Student: What is the target, and where does the binder sit?

Tutor: It is a HutD family protein from Nocardioides zeae. The site combines largely nonpolar strand residues with neighboring loops that offer prolines, acidic side chains and exposed backbone. The structures and binding effects here are computed, not measured, and may be mistaken.

Student: The target sequence is: MPWRNGAGVTRELAADPGGAWRVSVAAIDGPAPWSAFPGVDRVSCVVAGEGLVLTVDGAEQPVRRGEVLAYRGESVVLGRPLGGPVQNLNLVLARGRATGSMRVVDLASVEPGADDVLLWALGEEPGSAGRAVVVSATAR

The starting design, a 74-residue minibinder, is: SEEEELRERIEEFVEEFRENEGEFPESGQEFLIILQRLLEEGTEEALREARRILRFLERILRRAKRRREEREEE

Predicted starting complex, target first:
């Protein structure tokens, strides 16, 4: 779904049937405010491109590809790409109804966990299977 | 052969994904590249890594199918 300001497009990848959690990916081409979602916690990870600068409640936090940042849904968030376009995974957790996380793993030794809902390749390195982001979520 | 069996499982996974989630995403294309390189390498360890990755992806798809079925039963 395109953003109103034209800076990005968001697509849902997975969601809890009861609405307790969801995962999406956004393709982000320019600076933009991100929607606030009261009552949730959010986890973000850049999975393509160089990275983002997320300004969370006025504090700039650079997030490089493969770096994970957690923040409250009530926060005022501005995001801008560090270089060219990026893709960013976002996990939304209804507070008190879901738990979850993201972790970066080496594909050569990855083991699935019971609550893992998404695996996303970060890119192939010569001579290795590369790294990926694992998203985990479970409803209470 | 192990390589032929694994290639067939990958094809089945991609077909099943498309039937359940629609368009196969760019992130899935990266896994296909990784799996193809591991198959071309062909060592016991490379094939084991490829099987591990594929099993992970198959588990994720099975869970996604369960969640969709639960939503539709509402």
């Amino acid at each position: 779904m395109p953003w109103r300001n034209g800076a990005g497009v968001t697509r849902e990848l997975a969601a809890d049937p009861g609405g307790a959690w969801r995962v999406s990916v956004a393709a982000i081409d320019g600076p933009a405010p991100w929607s606030a979602f009261p009552g949730v916690d959010r986890v973000s990870c850049v999975v393509a491109g160089e990275g983002l600068v997320l300004t969370v409640d006025g504090a700039e936090q650079p997030v490089r590809r493969g770096e994970v940042l957690a923040y409250r849904g009530e926060s005022v968030v501005l995001g801008r790409p560090l270089g060219g376009p990026v893709q960013n995974l976002n996990l939304v957790l209804a507070r008190g109804r879901a738990t979850g996380s993201m972790r970066v793993v080496d594909l050569a030794s990855v083991e699935p966990g019971a609550d893992d809902v998404l695996l996303w390749a970060l890119g192939e390195e010569p001579g290795s299977a590369g790294r990926a982001v694992v998203v985990s979520a479970t409803a209470r | 052969s192990e390589e032929e069996e694994l290639r067939e499982r990958i094809e089945e996974f991609v077909e099943e994904f498309r039937e359940n989630e629609g368009e196969f995403p760019e992130s899935g294309q990266e896994f296909l590249i990784i799996l193809q390189r591991l198959l071309e390498e062909g060592t016991e360890e490379a094939l084991r890594e490829a099987r591990r990755i594929l099993r992970f992806l198959e588990r994720i798809l099975r869970r996604a199918k369960r969640r969709r079925e639960e939503r539709e039963e509402e």

Each candidate is compared with the baseline, the best design so far. If we make E8->R + I60->L, do we lose affinity?

Tutor: No, we are predicted to gain it, and this becomes the baseline. Binder position 8, in helix 1, makes no lasting target contact either way. In helix 3, L60 keeps isoleucine's contacts with target V117, L118 and L119 and adds D116. Leucine may fit this strand better, though the substitutions aren't separated.

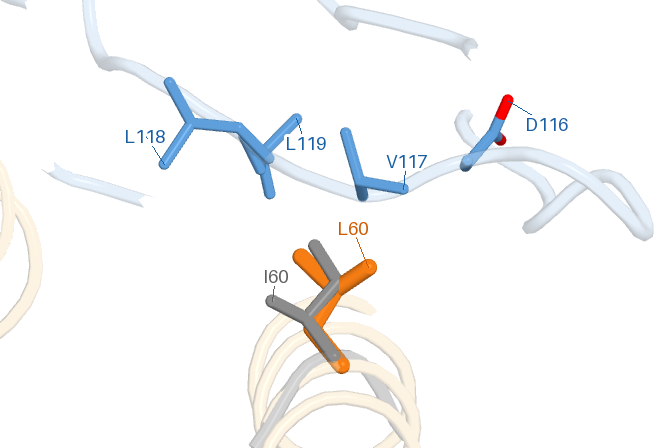
I60->L beside target D116, V117, L118 and L119, with the old side chain gray, the new one orange and target residues blue. Throughout, dashed lines are the polar contacts of just the one model drawn; the description keeps to bonds found in a majority of the models.

Student: Is this binder improved by F31->L + I34->T + R67->V + E70->D?

Tutor: It appears not; predicted binding worsens greatly. In helix 2, L31 loses target L107 and W120, and T34 only grazes A129. In helix 3, V67 gives up target W21 and a hydrogen bond to the A15 backbone, while D70 leaves P17. The smaller side chains probably cover too little surface.

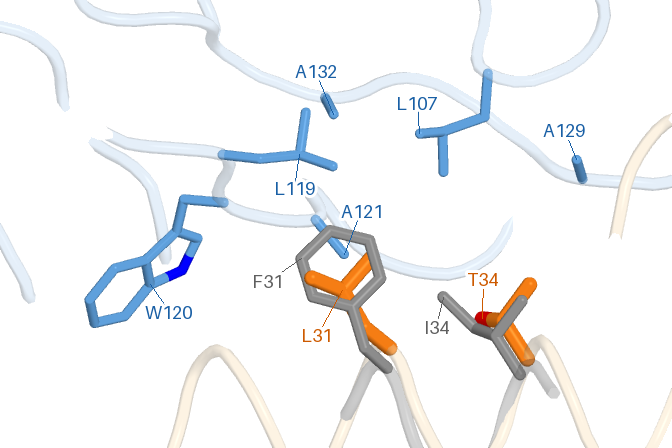
F31->L + I34->T near target L107, L119, W120, A121 and A129.

Student: Would the binder bind better or worse after E26->K + E70->L?

Tutor: Worse, by the prediction. L70 touches target P17 as glutamate does. K26, in helix 2, lies against target R11, which glutamate only brushes. Bringing positive charges together could explain the loss, but neither substitution is isolated.

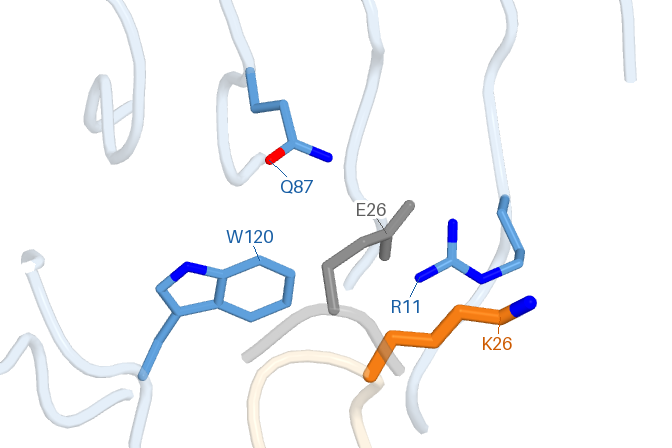
E26->K near target R11, Q87 and W120.

Student: Is this a worse binder than the baseline after R59->F?

Tutor: No, it is predicted to bind better and becomes the baseline. Both side chains reach from helix 3 to target P112. Aromatic rings often sit well against proline, so the gain plausibly comes from a better match to the same partner.

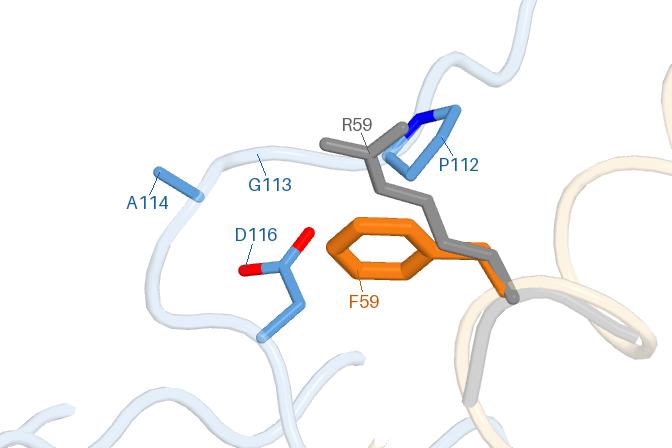
R59->F near target P112, G113, A114 and D116.

Student: Does F24->L + S27->N + E49->I + E74->R cost us affinity?

Tutor: No, predicted affinity rises, and we carry all four forward. In helix 2, N27 retains serine's contact with target W120 and hydrogen bond to the A121 backbone, adding a bond to the L119 backbone. In helix 3, I49 gives target A108 a nonpolar neighbor. Terminal R74 hydrogen-bonds to the backbone of target P17, which glutamate hardly reaches. Loop position 24 stays off the target. No substitution can take sole credit.

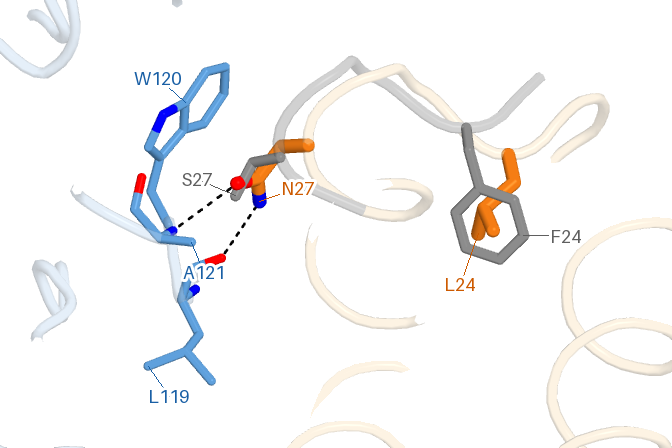
S27->N + F24->L with target L119, W120 and A121.

Student: Does I49->W + R63->I improve the binder?

Tutor: It appears not; modelled binding worsens, so we keep the baseline. W49 extends beyond target A108 to S128 and A129. But I63, in helix 3, loses arginine's hydrogen bonds to the backbone of target A114 and D116, which a hydrocarbon side chain cannot make. That may outweigh the added surface.

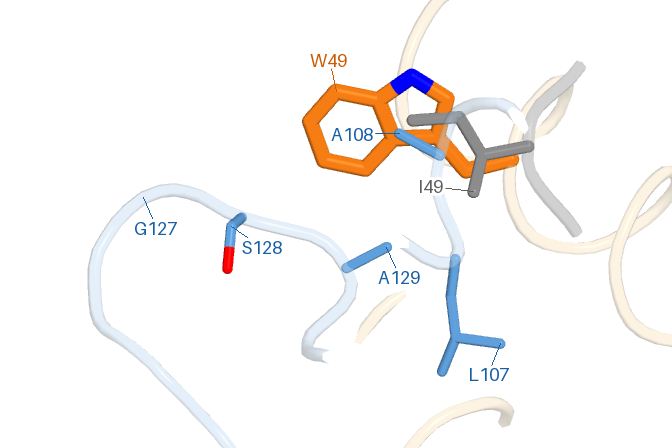
I49->W near target L107, A108, S128 and A129.

Student: Would binding be better or worse after I34->Y + I53->V + F56->Y + L60->E?

Tutor: Far worse, the prediction says. Y34 and V53 both touch target L107. In helix 3, Y56 gains a hydrogen bond to target D116 but loses V134. E60 bonds to the target L119 backbone but loses D116 and V117. Placing a charge on this nonpolar strand may be costly, though the blame could be shared.

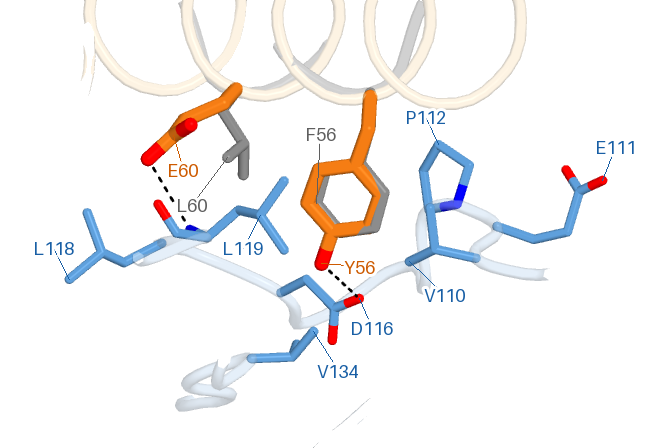
F56->Y + L60->E near target V110, P112, D116, L118, L119 and V134.

Student: Does Q29->R leave us with a worse binder than the baseline?

Tutor: No, it is expected to bind about the same, and the baseline stands. Neither side chain at this helix 2 position holds a contact with the target, which probably explains the tolerance.

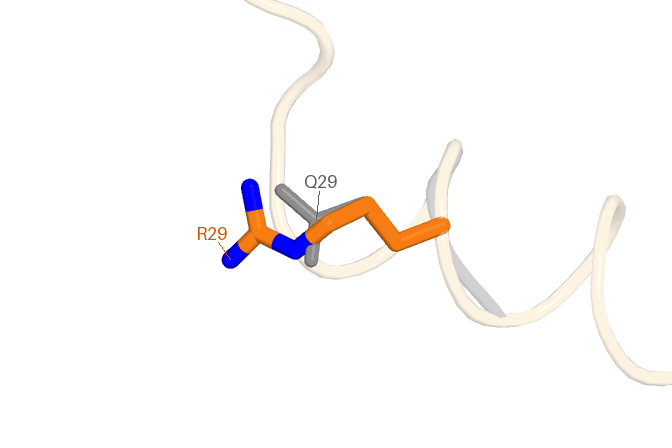
Q29->R, with no target residue close enough to be drawn.

Student: If we make N27->L + F31->Y + I49->Y + R67->M, do we lose affinity?

Tutor: Yes, predicted affinity falls sharply. L27 still touches target W120 but cannot hydrogen-bond to the L119 and A121 backbone. Y31 keeps its neighbors and bonds to A121, Y49 adds target A129, and M67 keeps P17 and W21. Losing asparagine's bonds is one possible cause; the cost of burying tyrosine's hydroxyl is another.

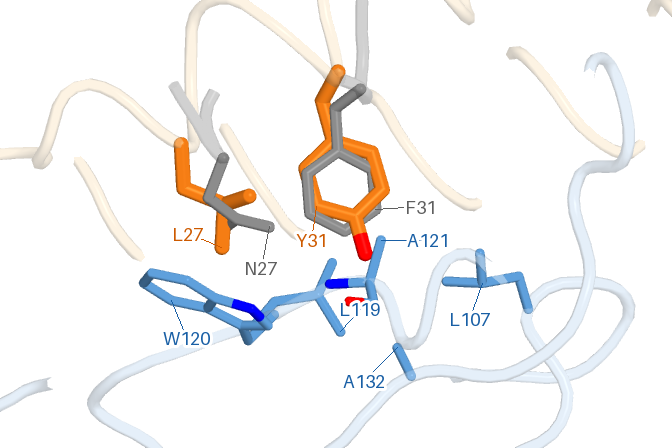
F31->Y + N27->L near target L107, L119, W120 and A121.

Student: Is the binder improved by R52->F?

Tutor: It appears not; computed binding is much weaker. From helix 3, R52 hydrogen-bonds to the backbone of target A108 and V110, lies along S109 and V110, and forms a salt bridge with E111. Phenylalanine merely skims that loop, which seems to need arginine's reach, charge and hydrogen-bond donors.

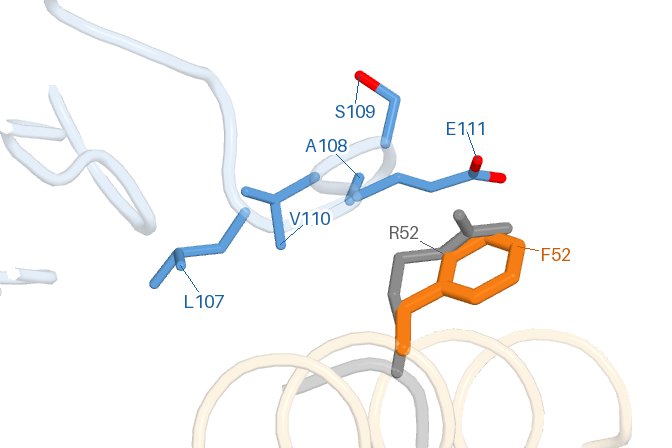
R52->F beside target A108, S109, V110 and E111.

Student: Would it bind better or worse after R48->K?

Tutor: Neither, it should be similar in the model, so R48 stays. This helix 3 arginine only brushes target A108, and lysine keeps the charge without a lasting contact. Binder R52 loses its bond to the V110 backbone, suggesting that this particular bond is dispensable.

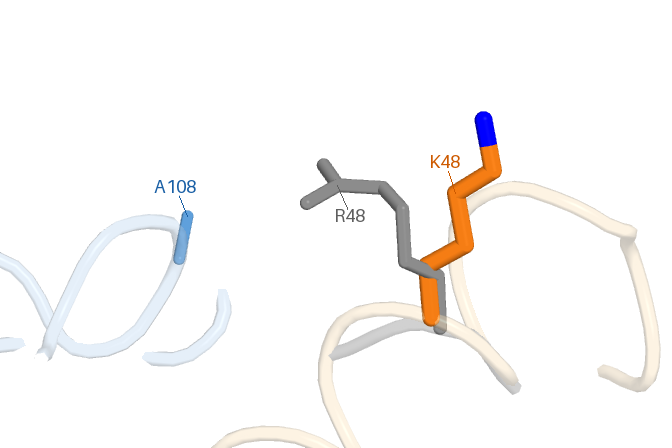
R48->K near target A108.

Student: Is it a worse binder than the baseline after N27->L + L60->W?

Tutor: Yes, it is predicted to bind far worse. L27 again forfeits the backbone bonds to target L119 and A121. W60 bonds to the target V117 backbone but loses D116 and L119. Tryptophan may be too bulky for leucine's place, though its effect can't be separated from that of L27.

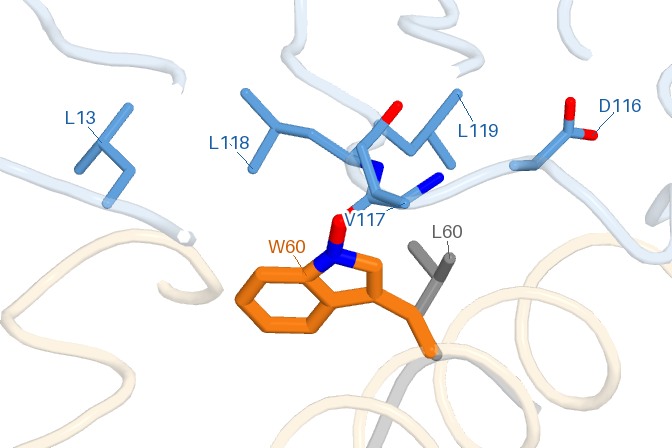
L60->W near target D116, V117, L118 and L119.

Student: Do we lose affinity with R63->Y?

Tutor: Yes, modelled affinity falls. Tyrosine rests against target V117 instead of bonding to the A114 and D116 backbone, and binder N27 loses its bond to L119. As with isoleucine earlier, the likely lesson is that this loop's backbone is better served by arginine's flexible hydrogen-bond donors.

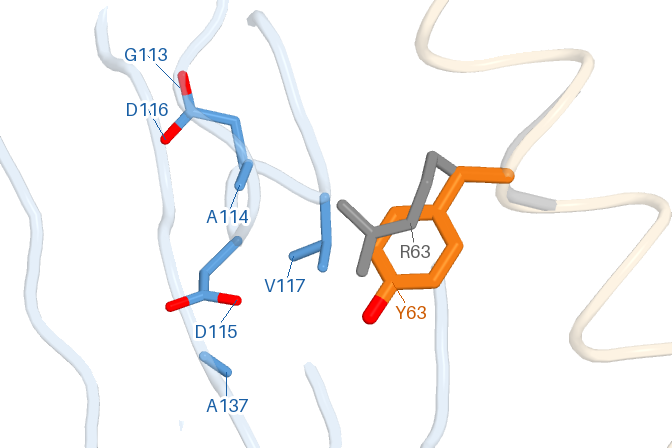
R63->Y near target A114, D115, D116 and V117.

Student: Does F59->E + R67->P make an improvement?

Tutor: It appears not; predicted binding worsens. E59 loses target A114 and scarcely meets P112. P67 keeps target P17 but loses W21, and binder E70 also leaves P17. Losing the aromatic ring could hurt, as could proline's tendency to disrupt a helix.

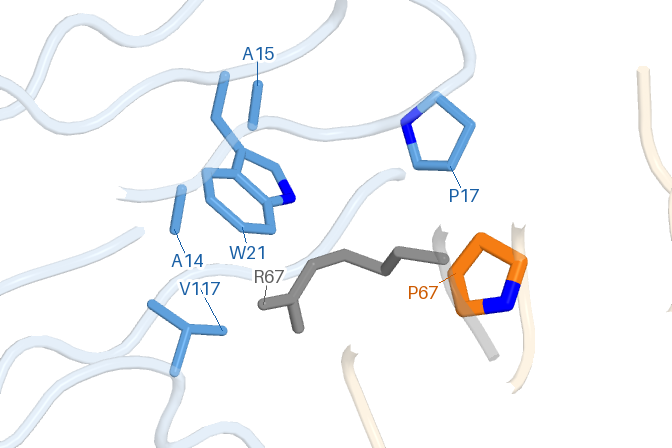
R67->P near target A15, P17, W21 and V117.

Student: Would binding be better or worse after F56->Y + R74->F?

Tutor: Worse, apparently, in the model. Y56 again gains a hydrogen bond to target D116 and loses V134, while F74 abandons target P17 and its backbone bond. Either could be responsible, but the new hydroxyl evidently doesn't make up for the losses.

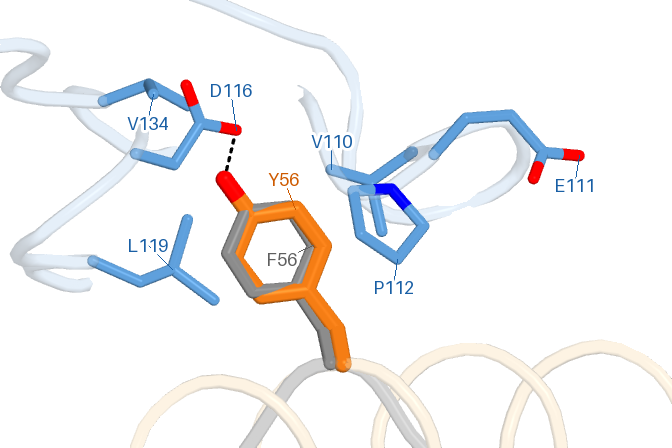
F56->Y near target V110, P112, D116, L119 and V134.

Student: Is the binder worse than the baseline after I53->V?

Tutor: No, predicted binding is about the same, and we keep I53. Both side chains reach from helix 3 to target L107, so the smaller one seems sufficient. This also makes V53 an unlikely cause of the earlier large drop.

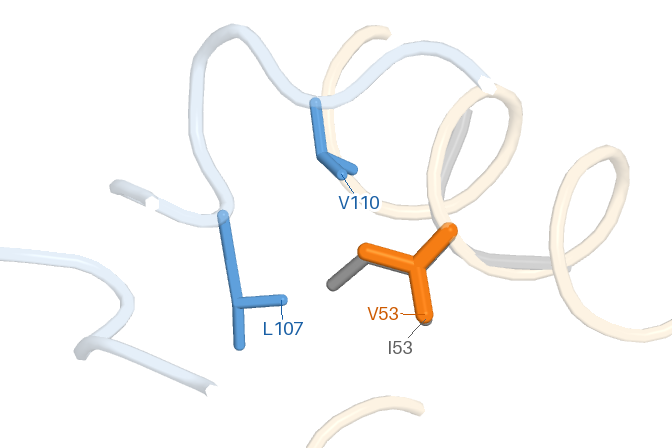
I53->V near target L107 and V110.

Student: If we make N27->D, do we lose affinity?

Tutor: No, predicted affinity is kept, though N27 remains in the baseline. Aspartate loses the backbone bonds to target L119 and A121, but stays against W120 and forms a salt bridge with R11. One kind of polar interaction appears to replace another.

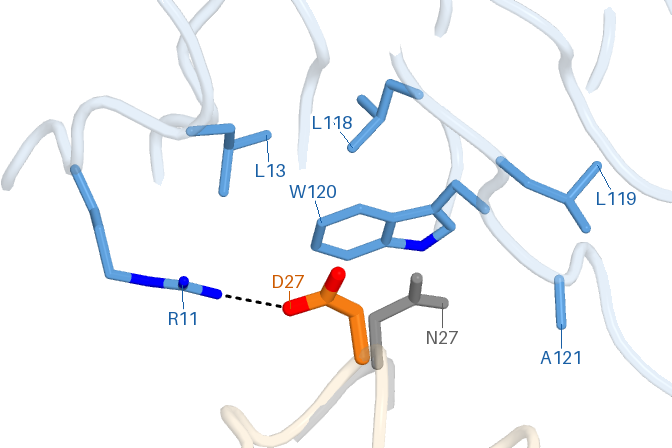
N27->D near target R11, L119, W120 and A121.

Student: Is the binder improved by E70->M?

Tutor: It appears not; computed binding hardly changes, and the baseline stays. Methionine touches target P17 as glutamate does, although binder R74 no longer rests against that proline. Position 70 seems not to need its charge.

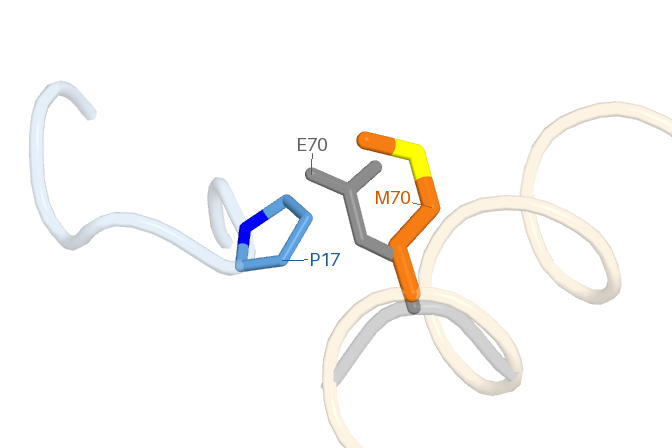
E70->M beside target P17.

Student: Would it bind better or worse after N27->I?

Tutor: Worse, according to the prediction. Isoleucine touches target L13 and W120 but loses the backbone bonds, and a new salt bridge from binder E26 to target R11 doesn't rescue it. Taken with the leucine and aspartate candidates, this suggests position 27 needs a polar interaction of its own.

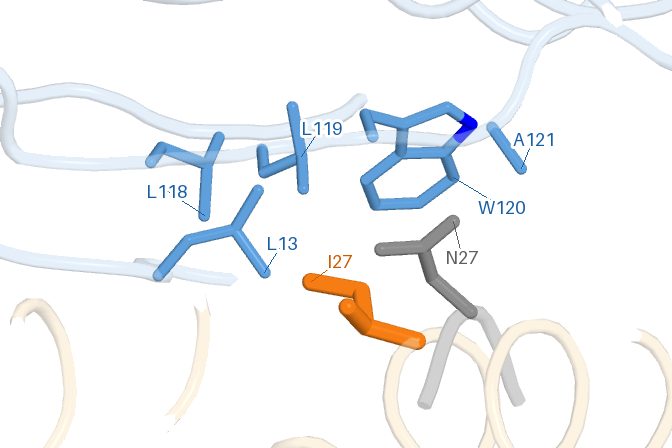
N27->I near target L13, L119, W120 and A121.

Student: Which design comes out best overall?

Tutor: The one carrying E8->R + F24->L + S27->N + E49->I + R59->F + I60->L + E74->R. It is predicted to bind far better than the start, with a confidently modelled interface.

Its sequence is: SEEEELRRRIEEFVEEFRENEGELPENGQEFLIILQRLLEEGTEEALRIARRILRFLEFLLRRAKRRREEREER

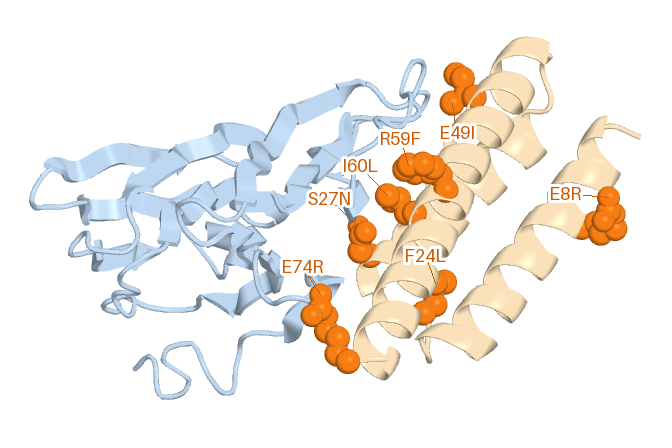
The final complex, with the target pale blue, the binder pale orange and side chains that differ from the start as orange spheres.

Student: What does this target want from a binder?

Tutor: The predictions favor a nonpolar center: binder F31, F56 and L60 around target L119, isoleucine or valine at 53 against L107, and an aromatic at 59 against P112. The evidence for 31, 56 and 60 comes only from combined substitutions.

Around that center, they favor polar anchors. Binder R52 engages the target loop from A108 to E111, and R63 the backbone of A114 and D116. Position 27 suits asparagine for the strand backbone or aspartate for target R11. Binder R67 and R74 meet target P17, with less certain individual contributions, while 29, 48 and 70 each tolerate a substitution.

The predictions argue most clearly against replacing the anchors at 27, 52 and 63 with aliphatic or aromatic side chains. More tentatively, avoid shrinking 31, adding a hydroxyl at 31 or 56, putting charge or great bulk at 60, or placing proline in helix 3.